Editing a Minibinder Against a RelE Family Toxin

The target was a type II toxin-antitoxin system RelE family toxin from Nonomuraea glycinis.

Target sequence: MTLRTIIWEPPTHEIATQMPERVRRLLLTLVADLATGPIPPKDALSDAHIPEAYEIHTSQLTVKFTIYDDEVRVLVLRSNS

Starting minibinder: NKKKKIKKKLKKLIKKVVKKLKEYKGFLSDDDITYLAFPIIEKILPEDEKKYKDLIYKLVKEIVKEQ

This is the structural model for those sequences.
Amino acid sequence: MTLRTIIWEPPTHEIATQMPERVRRLLLTLVADLATGPIPPKDALSDAHIPEAYEIHTSQLTVKFTIYDDEVRVLVLRSNS
Amino acid sequence: NKKKKIKKKLKKLIKKVVKKLKEYKGFLSDDDITYLAFPIIEKILPEDEKKYKDLIYKLVKEIVKEQ
């Protein structure tokens, strides 16, 4: 049984609070998957400004994060309106 | 009985998970924490224990509210 520590960078707090409930549910499901699941393939990495960062794009939201064996860190959130 | 043993096991696991999530109180509501904790608990549990979904959800809500 392994649960990664979830760290929410401070700028993401207000964005998550302001998301419509439906979008926030999707966000929380994604974060739960990241906290308990396998590390994603490297081809999901973003550009070099945030080394080893991953990015997930859906029609409702974009999440930038880093993920290691013991930690997932949510760096940037965007909600599509 | 076996149901009481499972309930005690679930409570212990759920408290551990909720404690980690409550570190971010202030921007996540109790409903948000519940919504995050429930799928985490389901993914951590062995397959034969996942049949207790209703009990797990009830315990998660209860424990989030208590903490």

All structures and binding outcomes described here were predicted in silico rather than measured.

The first mutant changed L to F at position 28 and Y to L at position 35, and it was strongly disfavored by the calculation relative to the starting design, which remained the reference. The binder's L28, in a loop, had only grazed the target's L28, while Y35, on the binder's second helix, had rested against the target's R25. The mutant could not be placed reliably, and neither edit could be blamed alone.

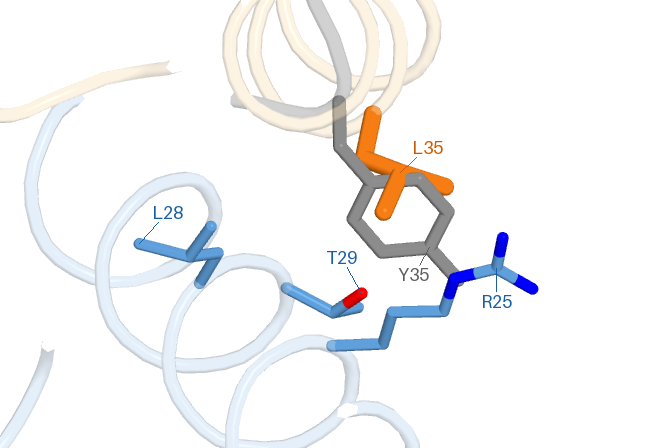
The Y to L edit at position 35 near target R25, L28 and T29, with the old side chain in gray, the new one in orange and target residues in blue. The close-ups each come from a single predicted structure, whose polar contacts are dashed; a bond that most other predictions lack is treated as absent in the text.

Changing K to Q at position 20, in the first helix, raised predicted affinity. The lysine had brushed the target's L3 and T5, whereas glutamine settled against L3, although the binder's Y24 lost contact with target I7. A neutral side chain may have suited the hydrophobic leucine better than a charged one. This mutant became the reference.

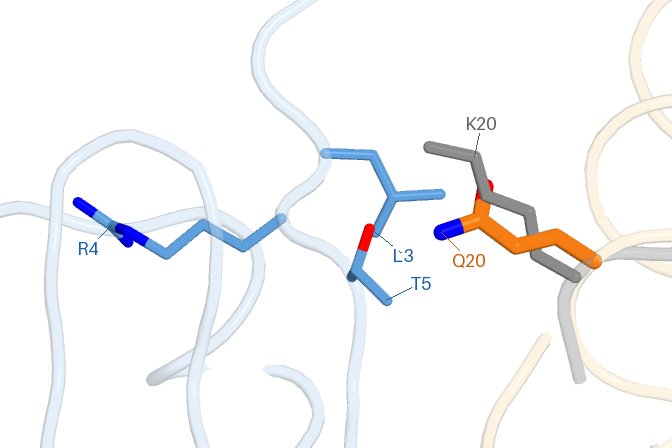
The K to Q edit at position 20, with target L3, R4 and T5.

A mutant with I to Y at position 40 was a far poorer predicted binder and was discarded. From the second helix, isoleucine had nestled against the target's L3, A32 and T36. With tyrosine, no dependable binding arrangement emerged, suggesting that this largely nonpolar site could not accommodate a large ring with a polar tip.

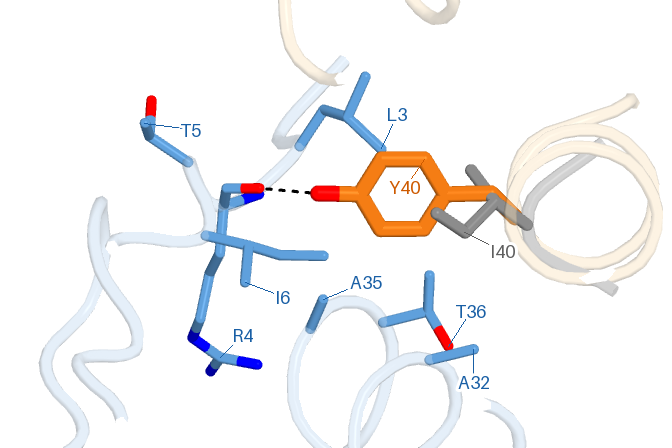
The I to Y edit at position 40, with target residues including L3, A32 and T36.

The pair of edits P to Y at position 39 and K to Y at position 43 underperformed in silico. On the second helix, Y39 kept proline's contact with target A32 and also reached T29. Y43 still touched target T36 but could not replace lysine's salt bridge to D33. Elsewhere, the binder's Y35 gained a hydrogen bond to target T29, while its Q20 and L36 lost contact with target L3 and V31, respectively. The losses apparently outweighed the gains, and both edits were dropped.

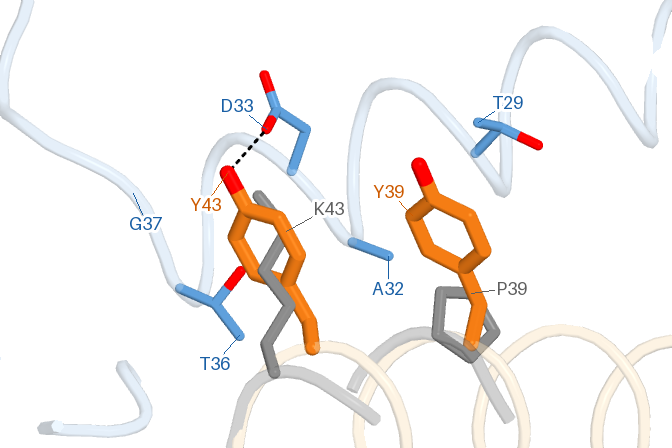
The P to Y edit at position 39 and K to Y edit at position 43, with target T29, A32, D33 and T36.

Replacing E with S at position 23 was predicted to be deleterious. This first-helix glutamate had made only glancing contact with target I6, and serine made no lasting contact. The binder's L36 also lost touch with target V31. Serine's weaker preference for helices may have mattered, since the contacts explained little. E23 was retained.

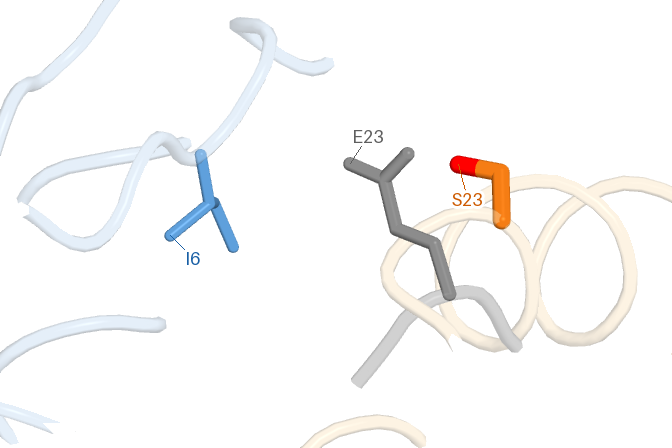
The E to S edit at position 23, with target I6.

With L to H at position 28 and I to K at position 40, predicted affinity was much lower, and the reference was unchanged. The model found no convincing complex. The loop leucine had offered little contact to lose, but lysine would have brought a charge to the patch of target L3, A32 and T36 that isoleucine had covered. That was a plausible cause, although the histidine could also have contributed.

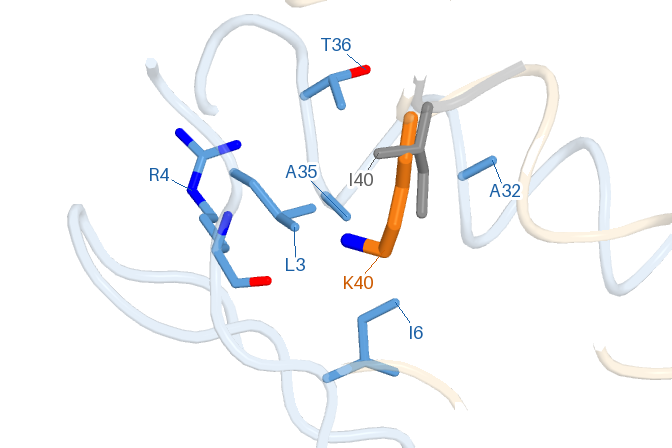
The I to K edit at position 40, laid onto the reference pose, with target residues including L3, A32 and T36.

The mutant combining L to I at position 13 with P to A at position 39 outperformed the reference in silico and replaced it. Position 13, in the first helix, had no persistent target contact with either side chain, and A39 touched target A32 more lightly than proline had. However, the binder's Y35 gained a hydrogen bond to target T29, and its K43 moved from target T36 toward A32 and D33, while its L36 lost target V31. Removing proline may have relaxed the second helix, though the two edits were not tested separately.

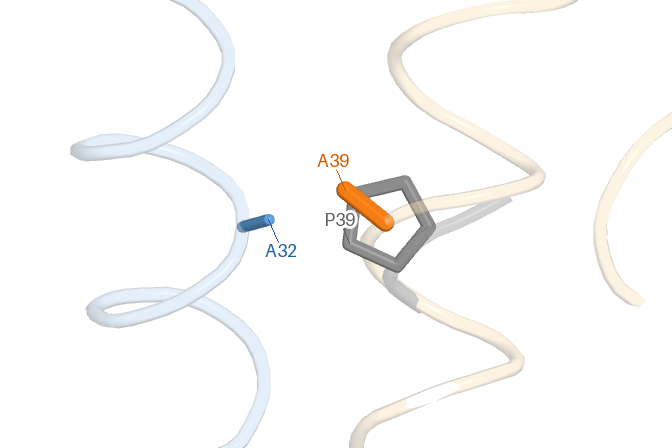
The P to A edit at position 39, with target A32.

Changing Q to F at position 20 together with K to I at position 43 was predicted to be highly deleterious. In the reference, Q20 lay against target L3 and hydrogen-bonded to the backbone of L3 and R4, while K43 touched target A32 and formed a salt bridge with D33. Neither nonpolar replacement could make such polar bonds. The mutant's placement was uncertain, and it was set aside.

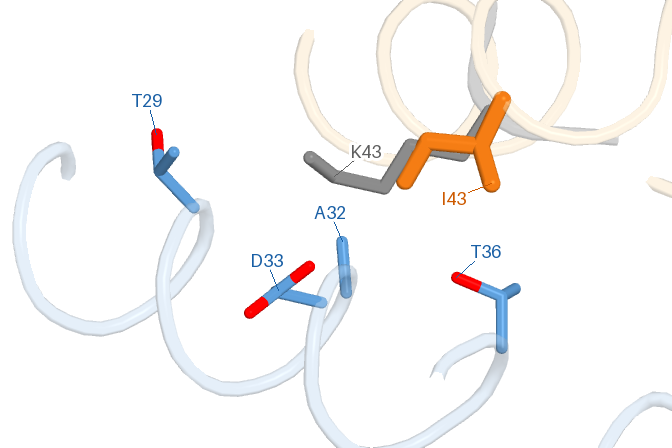
The K to I edit at position 43, with target T29, A32, D33 and T36.

The calculation strongly disfavored Q to T at position 20 paired with K to W at position 43. Again there was no trustworthy complex to inspect. Threonine may have been too short to reach target L3 as glutamine had, and tryptophan offered bulk but no charge to target D33. Neither edit was kept.

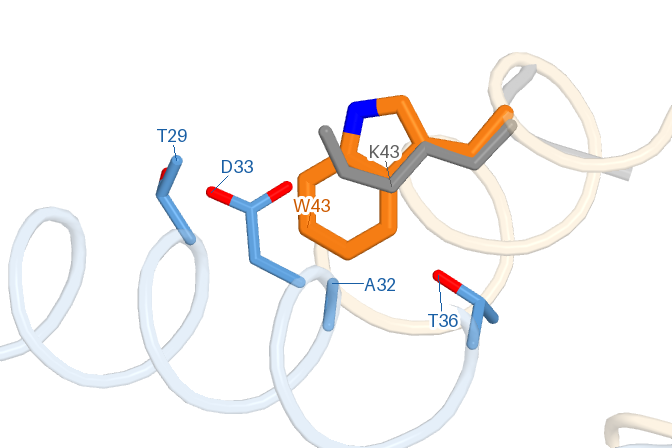
The K to W edit at position 43, laid onto the reference pose, with target T29, A32, D33 and T36.

A mutant carrying V to P at position 17 and F to N at position 27 was a poorer predicted binder and was not carried forward. In the binder's loop, F27 had spread across the target's W8, T12, H13 and A16, but the small, polar asparagine reached only H13. P17 met target L3 more fully than valine had, yet proline tends to distort a helix. Either the lost aromatic surface or strain in the first helix could have been responsible.

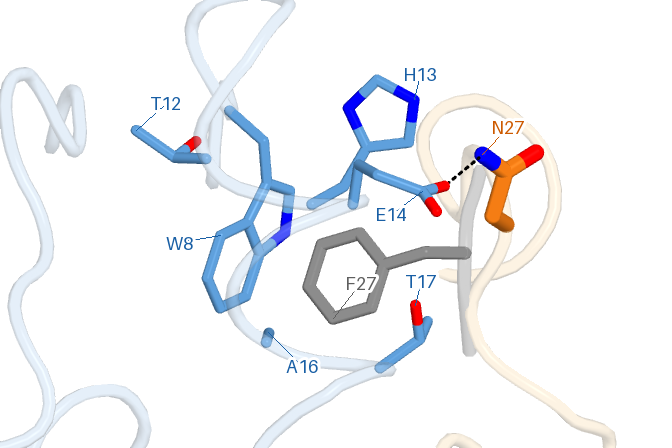
The F to N edit at position 27, with target residues including W8, T12, H13 and A16.

Predicted affinity fell sharply with Y to E at position 35 and K to Q at position 43. Glutamate formed a salt bridge with target R25 but gave up tyrosine's contact with target L28 and its hydrogen bond to T29. Glutamine touched target T36 in place of A32 and D33, so lysine's salt bridge disappeared. The new charge pair evidently did not make up for these losses, and the reference stood.

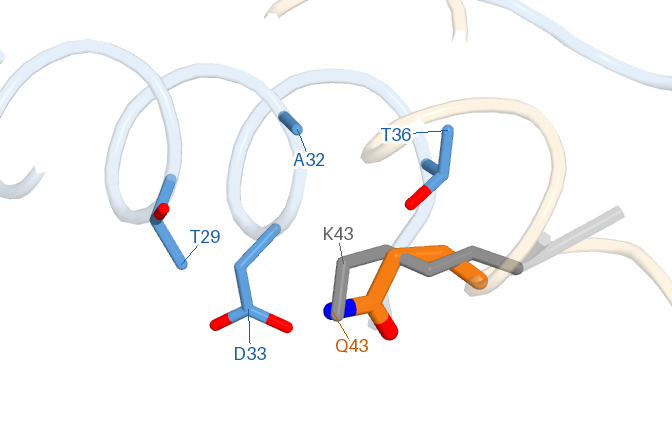
The K to Q edit at position 43, with target T29, A32, D33 and T36.

The edits Y to T at position 24 and L to F at position 36 together gave a better predicted binder, which became the reference. At the end of the first helix, Y24 had lain against target T5 and I6 and hydrogen-bonded to the I6 backbone, whereas threonine only skimmed I6 and W8. On the second helix, phenylalanine kept leucine's contacts with target L28 and A32 and added I6, W8 and V31. The ring seemed to fill a hydrophobic hollow between the target's strand and helix, perhaps using room freed by the smaller threonine. The binder's F27 and K43 also gained target T17 and T36, respectively, although its D32 approached the like-charged target E21.

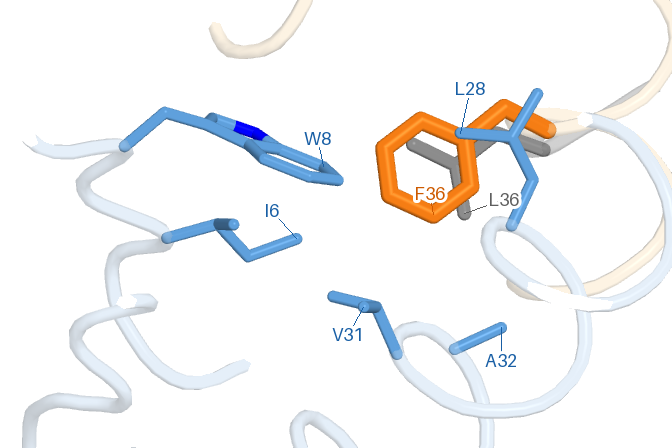
The L to F edit at position 36, with target I6, W8, L28, V31 and A32.

The single edit F to M at position 36 underperformed in silico. Methionine retained target L28 and V31 but lost I6, W8 and A32. Although the binder's D32 was no longer close to target E21, a flexible chain apparently filled the hollow less well than a broad ring. F36 stayed.

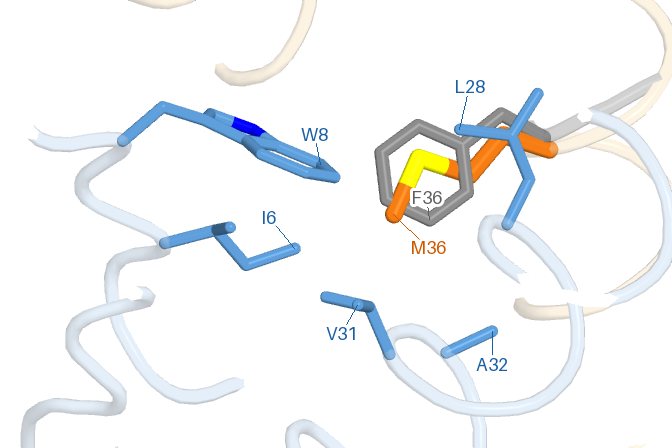
The F to M edit at position 36, with target I6, W8, L28, V31 and A32.

Combining F to Y at position 27 with F to M at position 36 lowered predicted affinity greatly, and the mutant was rejected. M36 again missed target I6 and W8. Y27 touched only target H13, where phenylalanine had also covered W8, A16 and T17, and the binder's D32 lost a salt bridge to target R25. Because the drop exceeded that for methionine alone, the added hydroxyl at position 27 was probably unwelcome in this background.

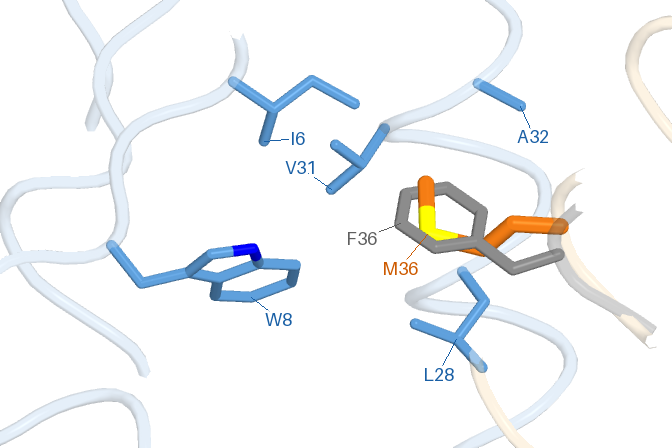
The F to M edit at position 36 in the double mutant, with target I6, W8, L28, V31 and A32.

Changing K to S at position 25 and I to L at position 44 was predicted to be beneficial, and both edits entered the reference. The loop lysine had leaned on target I6 and W8 and hydrogen-bonded to the I6 backbone, while serine instead hydrogen-bonded to W8. On the second helix, leucine touched target M1 and T36 just as isoleucine had. The binder's F27 lost target A16. The new hydrogen bond or leucine's greater helix preference may have helped, but the contacts did not settle the matter.

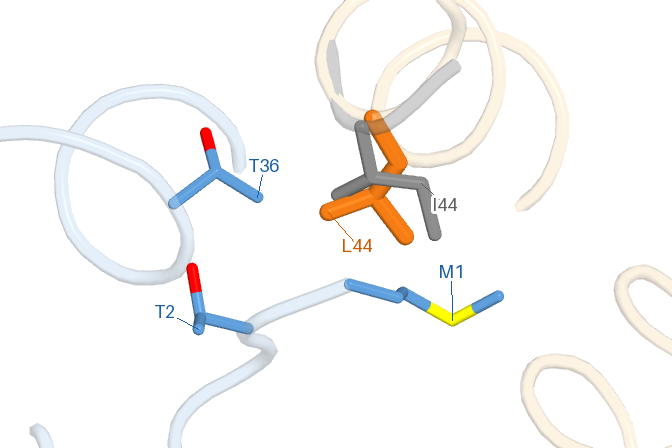
The I to L edit at position 44, with target M1, T2 and T36.

The edit Q to M at position 20 was predicted to be neutral. Glutamine had touched target L3 and, in this reference, hydrogen-bonded to the I6 backbone. Methionine made nonpolar contact with both residues, and the binder's Y35 gained a hydrogen bond to the backbone of target R25. These gains appeared to balance the lost bond, and Q20 was kept.

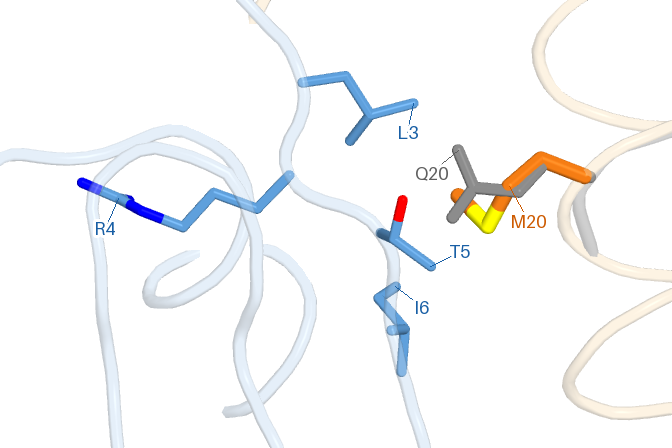
The Q to M edit at position 20, with target L3, R4, T5 and I6.

A mutant with I to L at position 13 and F to K at position 36 greatly underperformed in silico and was discarded. Position 13 still made no sustained contact with the target. Lysine reached target L28 and V31 but lost I6, W8 and A32, much as methionine had. Bringing a charge into this hydrophobic hollow was the likelier cause, though the edit at position 13 was not isolated.

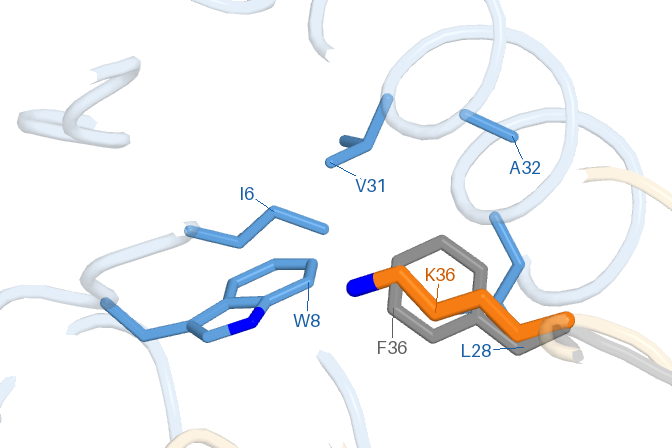
The F to K edit at position 36, with target I6, W8, L28, V31 and A32.

The best design overall therefore carried I13, Q20, T24, S25, F36, A39 and L44 in place of the original residues. It was a far better predicted binder than the starting design, and its interface was modelled with confidence.

Final minibinder: NKKKKIKKKLKKIIKKVVKQLKETSGFLSDDDITYFAFAIIEKLLPEDEKKYKDLIYKLVKEIVKEQ

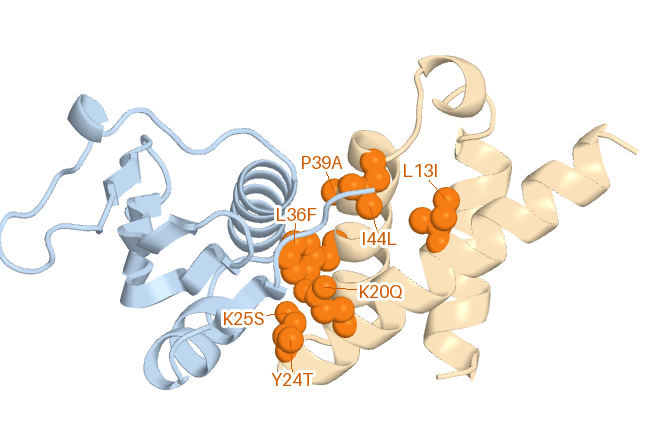
The final complex, with the target in pale blue, the binder in pale orange and the side chains that differ from the start as orange spheres.

The predictions favored a hydrophobic center on this target. Binder position 36 did best with phenylalanine, which spanned target I6, W8, L28, V31 and A32. Position 40 suited a compact aliphatic residue against target L3 and A32, and position 27 a phenylalanine against target W8 and H13. The binder's V17 and L44 extended the nonpolar contact to target L3, M1 and T36.

Around that center, the favored design placed Q20 and T24 where they hydrogen-bonded to the backbone of target I6, with methionine an equal alternative at position 20, and S25 where it bonded to target W8. The binder's D32 paired with target R24 and R25, its Y35 lay against target R25 and L28 and bonded to T29, and its K43 paired with target D33. Every mutant that replaced Y35 or K43 was disfavored, though each also carried another edit. The calculation argued against tyrosine at position 40, methionine at position 36 and serine at position 23 and, less directly, against a charge at position 36 or 40 and a polar group at position 27.